Student: The target is an unannotated protein from unclassified Lentimonas, possibly just one domain of it.

Target: MTGTLQRAGESIALEGVAWMDHEISSSQLGSELEGWDWTAIQLDDGTEVKAYRLRGPSEQSDPWSAVYWIDADAQVTSVYAKDFTWEALDRWRSPDTDVVYPTRVRIRAMHPTTGTECIYELRPLLAKQEFIGNDAENAYWEGACEVFNAAGERIGVAYLELAGYSGGLSGKLN

Starting minibinder: SVKINIIVRDIKGRSLARVKLGEYTFNGTFRQLSKDEYSILAFPILKDAKGKEVTVKLFFLFRRIN

This is the structural model for those sequences.
């Protein structure tokens, strides 16, 4: 994907990637969830990985949390909550809202088809990727990350969304 | 927010199967991530294959190449 950005009287040529998703209405989530974390990973080999961590009370992972692998032919393989881990490796405190987000994440899953362990470490390109709606109660973090394997090699890029850390965000996306 | 002309030529692997590939102009929230990297967040209203309007989230990660 290519484009041009006009900024401060300068024409900047751009190359990059995009993520697209449907808007999720507030009625799609039950009242028992306290938030959600999700990522869409674009690996350099053309594989895409989506992972969801649905958070219940006391940050317990909901059984419907899942990892999906999507190959170039749109074939999907998945595992669920008990067969993968989502670990916060570091946290960032927003200077604007005081909300603390787990912005460095390691996802570990055993791939059901290949039998191999997959490790995706997401590192944010910038710590300050918070979106603030009308107030801090509607704040969430959504940003670009680089993805690393267990050996510390960069293997792709990702979009990461961290919602429900500010309270009052139940069931809403903007 | 920022007006940006973006030519989207290929959205790989996961269509909203009803979204046409083509040239789009979006109003979005711009963020500079580093010296040469940027993100854009937008919520355009697009038409599906049946002409029904749907609001979608687009998140772009760009790198400067000039």
């Amino acid at each position: 994907m290519t484009g041009t950005l006009q900024r401060a009287g300068e024409s900047i040529a751009l190359e990059g990637v995009a993520w697209m998703d449907h808007e999720i209405s507030s009625s799609q989530l039950g009242s028992e969830l306290e938030g959600w974390d999700w990522t869409a990973i674009q690996l350099d080999d053309g594989t895409e990985v989506k992972a969801y961590r649905l958070r219940g009370p006391s940050e317990q992972s909901d059984p419907w949390s899942a990892v999906y692998w999507i190959d170039a032919d749109a074939q999907v393989t998945s595992v669920y909550a008990k067969d993968f881990t989502w670990e916060a490796l570091d946290r960032w405190r927003s200077p604007d809202t005081d909300v603390v987000y787990p912005t460095r994440v390691r996802i570990r899953a055993m791939h059901p088809t290949t039998g191999t362990e997959c490790i995706y470490e997401l590192r944010p390109l910038l710590a300050k990727q918070e979106f603030i709606g009308n107030d801090a109660e509607n704040a969430y973090w959504e940003g670009a990350c680089e993805v690393f394997n267990a050996a510390g090699e960069r293997i792709g890029v990702a979009y990461l969304e961290l919602a429900g850390y500010s309270g009052g965000l139940s069931g809403k996306l903007n | 927010s920022v007006k940006i002309n973006i030519i989207v030529r290929d959205i790989k692997g996961r269509s909203l199967a009803r979204v046409k590939l083509g040239e789009y102009t979006f109003n979005g929230t711009f963020r500079q991530l580093s010296k040469d990297e940027y993100s854009i967040l937008a919520f355009p209203i697009l038409k599906d294959a049946k002409g029904k309007e749907v609001t979608v989230k687009l998140f772009f990660l760009f790198r400067r190449i000039n």

Tutor: All structures and binding changes here are predicted, not measured.

Student: The first step makes I4L and I11N in binder strand 1. I4 grazes target T4, and I11 has no steady contact. How should this variant rank against the start?

Tutor: Far above it in predicted binding, so it becomes the template. L4 packs against target M1 and forms backbone hydrogen bonds with T2 and T4, while binder I6 pairs with target T4 and Q6. N11 makes no lasting contact. Better strand pairing probably helps, though neither substitution is tested alone.

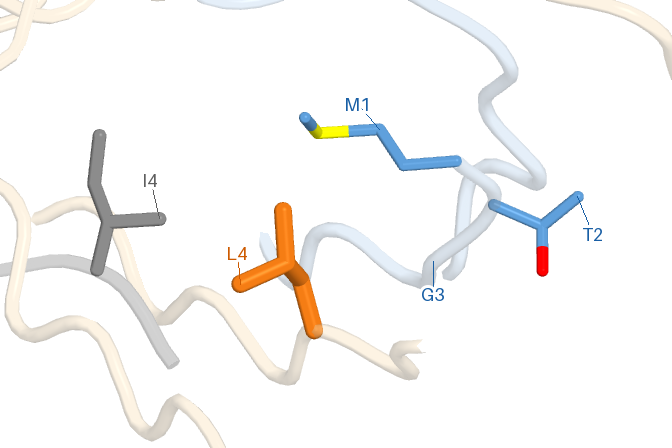
I4L near target M1, T2 and G3, with the old binder overlaid on the new pose (old side chain gray, new orange, target blue). Throughout, dashed lines are the polar contacts of just the one model drawn; the discussion ignores those that don't recur across predictions.

Student: Suppose F60Q and F62L are present in strand 6. Both phenylalanines touch target M1, with F60 also on A18 and F62 on L14. Is this a poorer binder?

Tutor: Yes, a much poorer one in the prediction. L62 keeps both contacts, but Q60 loses A18, and binder L4 loses its pairing. Polar glutamine may suit this nonpolar patch badly, though the pair leaves that uncertain.

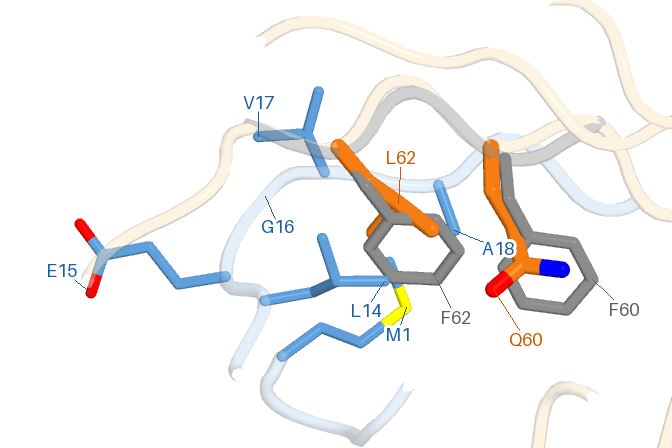
F60Q and F62L beside target M1 and L14 through A18.

Student: Would you expect F30R with K57M to destabilise the complex? F30, in strand 3, rests on target L5 and R7. K57, in strand 6, forms salt bridges with target E142 and E161 and a hydrogen bond with Y159.

Tutor: Yes, it is likely destabilised a great deal. M57 packs against target W38 and Y159 but cannot form salt bridges, R30 brings positive charge near R7, and binder L4 comes unpaired. Either charge change could be responsible.

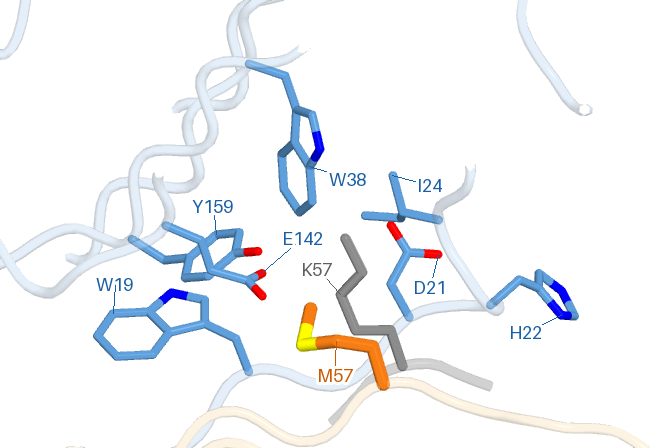
K57M among target W19, D21, W38, E142 and Y159.

Student: Does replacing that same phenylalanine through F30M improve binding?

Tutor: No, it's predicted to be roughly neutral, so F30 stays. M30 keeps target R7 but loses L5. An uncharged, greasy side chain seems sufficient here.

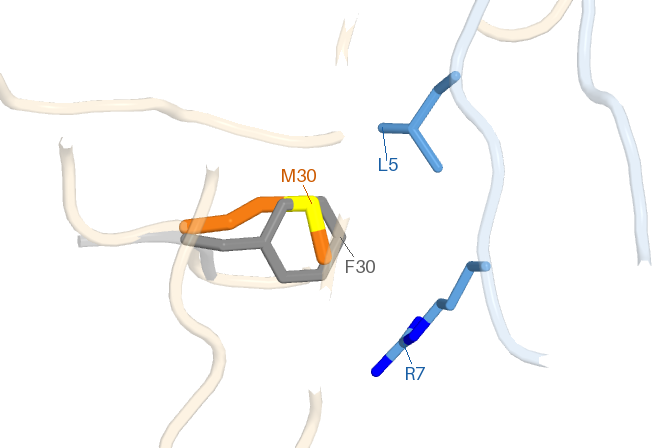
F30M beside target L5 and R7.

Student: E37, in strand 4, only brushes target L125. Does E37L make a weaker binder?

Tutor: Yes, far weaker by prediction. L37 also just brushes L125, and binder L4 loses its contacts. The local contacts don't explain this.

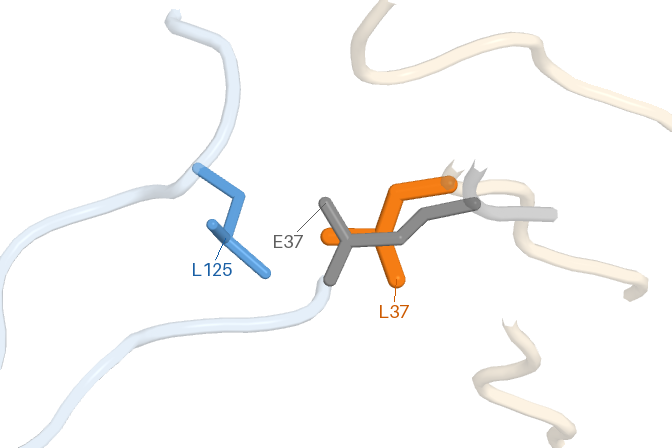
E37L near target L125.

Student: L61, in strand 6, nestles among target W19, L125, A144 and V157. Is L61I an improvement or a regression?

Tutor: A large predicted regression. I61 retains the backbone bond to target V17 but loses L125 and V157. Isoleucine branches nearer the backbone and probably fills this pocket less well.

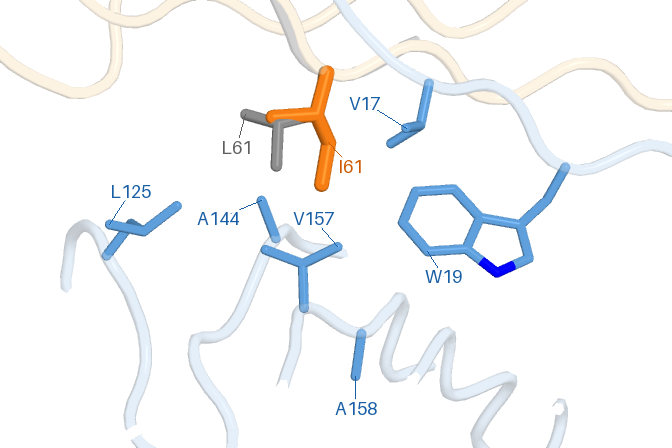
L61I among target V17, W19, L125, A144 and V157.

Student: How should F62L alone rank against the template, where F62 touches target M1 and L14?

Tutor: Above it in the prediction, so L62 is carried forward. It touches only L14, so added contacts don't explain the gain; perhaps the smaller side chain fits more easily. This also points to F60Q as the likely trouble in the earlier pair.

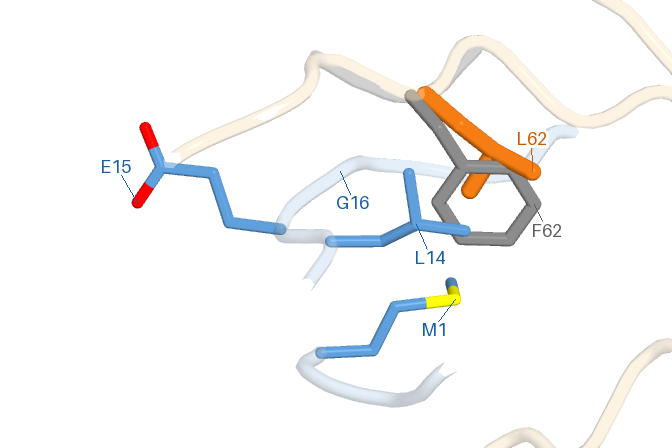
F62L beside target M1, L14, E15 and G16.

Student: Suppose Y38F is present in strand 4, where the tyrosine leans on target L14. Does the binder become poorer?

Tutor: Yes, it is predicted to be poorer. F38 still meets L14, but binder N66 loses its hydrogen bond to the target A13 backbone. The hydroxyl may help indirectly.

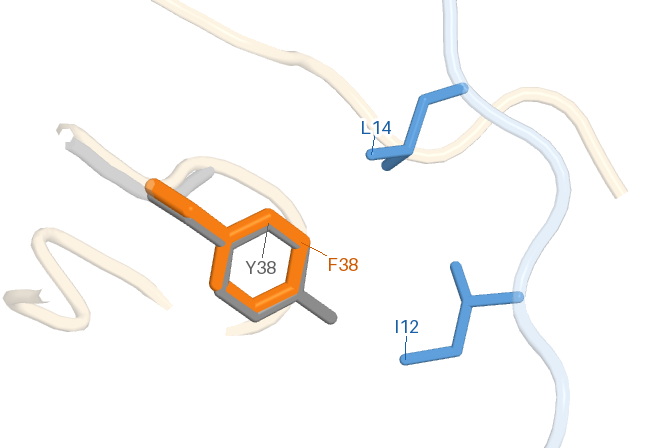
Y38F near target I12 and L14.

Student: Would D10V with R64Y destabilise the complex? D10, in strand 1, has a salt bridge with target R7. R64, in strand 6, has one with target E10 and also touches I12.

Tutor: Yes, strong destabilisation is expected. Y64 packs against I12 and L14, but V10 finds no steady partner. Both salt bridges vanish, and binder V8 and F30 lose R7. The extra packing apparently cannot compensate.

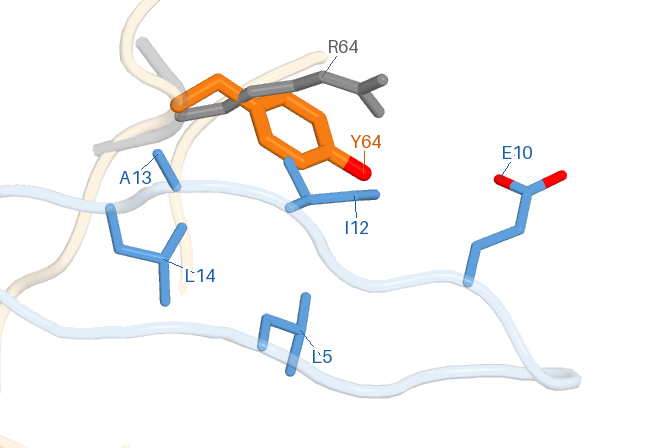
R64Y among target L5, E10, I12, A13 and L14.

Student: V2, early in strand 1, hardly reaches target M1 and T2. Does V2I improve binding?

Tutor: No, it's about neutral in the model, and V2 stays. I2 gains a backbone bond with T2, which seems to add little at this edge.

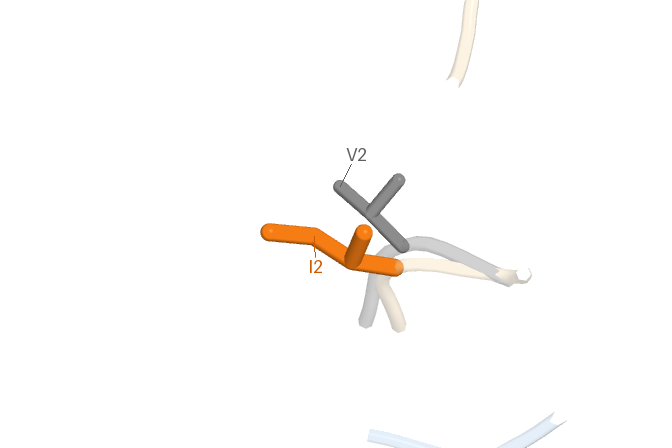
V2I, with no target residue near enough to draw.

Student: L41, in strand 4, lies against target F131 and E142. Does L41Q weaken binding?

Tutor: Not weaker, just equivalent by prediction, so the template stands. Q41 keeps F131 and hydrogen-bonds to target Y140 and E142, plausibly trading some packing for polar contacts.

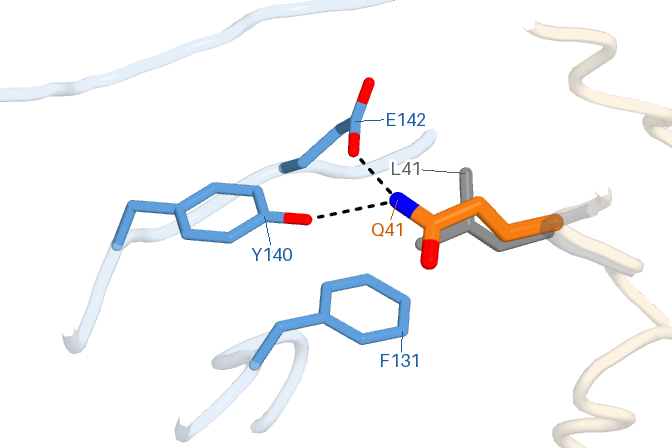
L41Q beside target F131, Y140 and E142.

Student: Is N5Q with F60Y an improvement or a regression? N5, in strand 1, hydrogen-bonds to target T4, and F60 covers target M1 and A18.

Tutor: A predicted regression. Y60 keeps both contacts, while the longer Q5 loses the hydrogen bond. That loss or the added hydroxyl could be the cost.

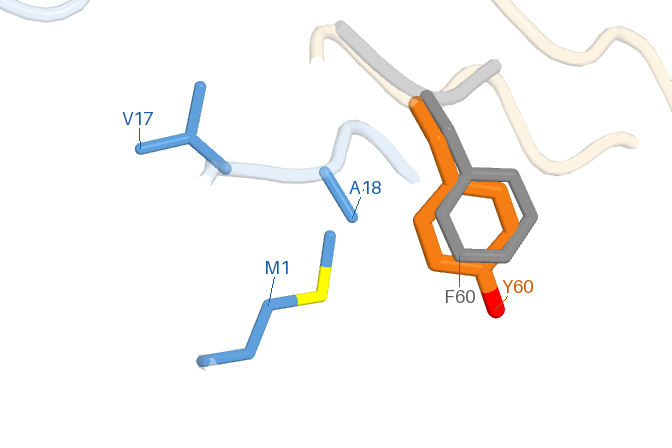
F60Y beside target M1, V17 and A18.

Student: How should L4I with I6V rank? These strand 1 residues pair with target T2, T4 and Q6 and touch M1 and L5.

Tutor: Level with the template in the prediction, so neither is kept. All those contacts survive, and binder Y38 gains target L5. Backbone pairing seems to matter more than exact side-chain shape, and the first step's gain may not depend on leucine itself.

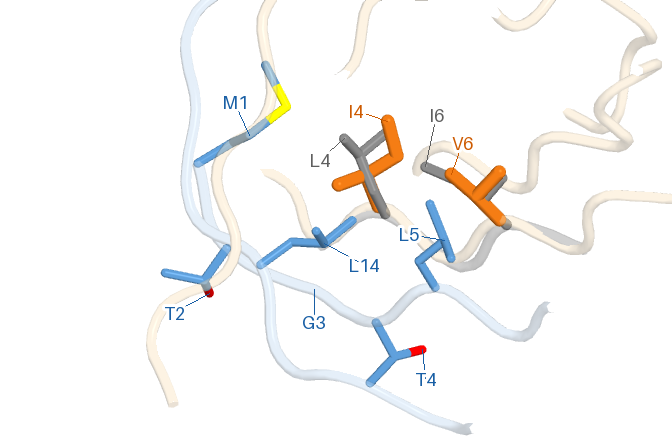
L4I and I6V along target M1 through L5, with L14 nearby.

Student: Suppose F59H and R64L are present in strand 6. F59 packs against target W19, G143, A144 and Y159, and R64 bridges to target E10. Is the binder poorer?

Tutor: Yes, far poorer by prediction, and the pose is too uncertain to read contacts from. A more polar ring in the pocket, the missing charge, or both could be responsible.

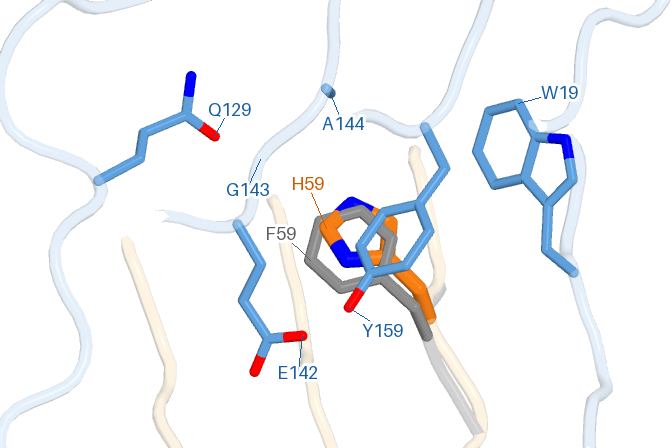
F59H near target W19, G143, A144 and Y159.

Student: Would N5D with L41T destabilise the complex? Again, N5 bonds to target T4, and L41 touches target F131 and E142.

Tutor: Yes, it is likely destabilised. D5 keeps the hydrogen bond, but T41 loses F131 and scarcely reaches E142. Since glutamine is tolerated, threonine may be too short, though the new charge on D5 could also matter.

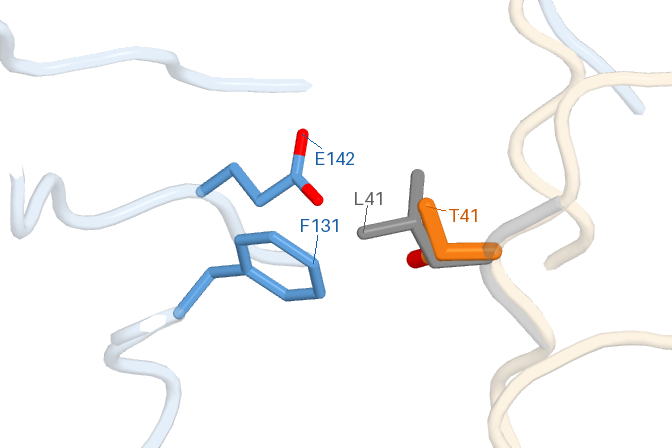
L41T near target F131 and E142.

Student: Does L33F with R63Q improve binding? L33, in strand 3, sits on target L125, L126 and Q129. R63, in strand 6, shares a backbone bond with target E15.

Tutor: No, it makes predicted binding much worse. Those contacts all persist, so they don't explain it. Crowding by the ring or loss of charge near E15 is possible.

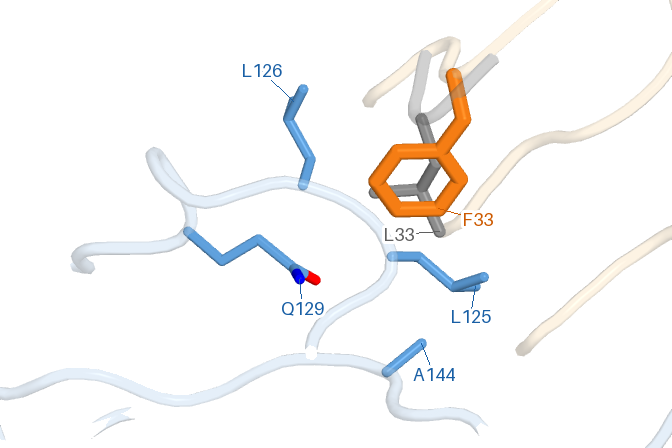
L33F among target L125, L126, Q129 and A144.

Student: Which design is best overall?

Tutor: The one carrying I4L, I11N and F62L. It has a confidently modelled interface and is predicted to bind far better than the start.

Final design: SVKLNIIVRDNKGRSLARVKLGEYTFNGTFRQLSKDEYSILAFPILKDAKGKEVTVKLFFLLRRIN

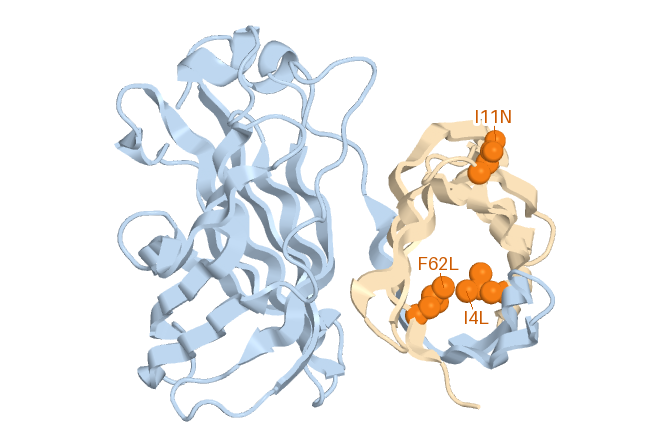
The final complex, with the target pale blue, the binder pale orange and changed side chains as orange spheres.

Student: What does this target want from a binder?

Tutor: The predictions favor backbone pairing along two stretches: binder strand 1 with target T2 to Q6, and strand 6 with target E15 to D21. For packing, they favor leucine at binder positions 61 and 62 and tyrosine at 38. Position 30 accepts phenylalanine or methionine, 41 accepts leucine or glutamine, and 4 and 6 tolerate similar aliphatic residues.

Evidence from paired substitutions, which is less certain, favors keeping F59, F60, L33 and N5, along with the salt bridges from binder D10, K57 and R64 to target R7, E142 and E161, and E10, respectively. The predictions argue against isoleucine at 61 and leucine at 37, and more tentatively against polar residues at 59 and 60, a short side chain at 41 or positive charge beside target R7.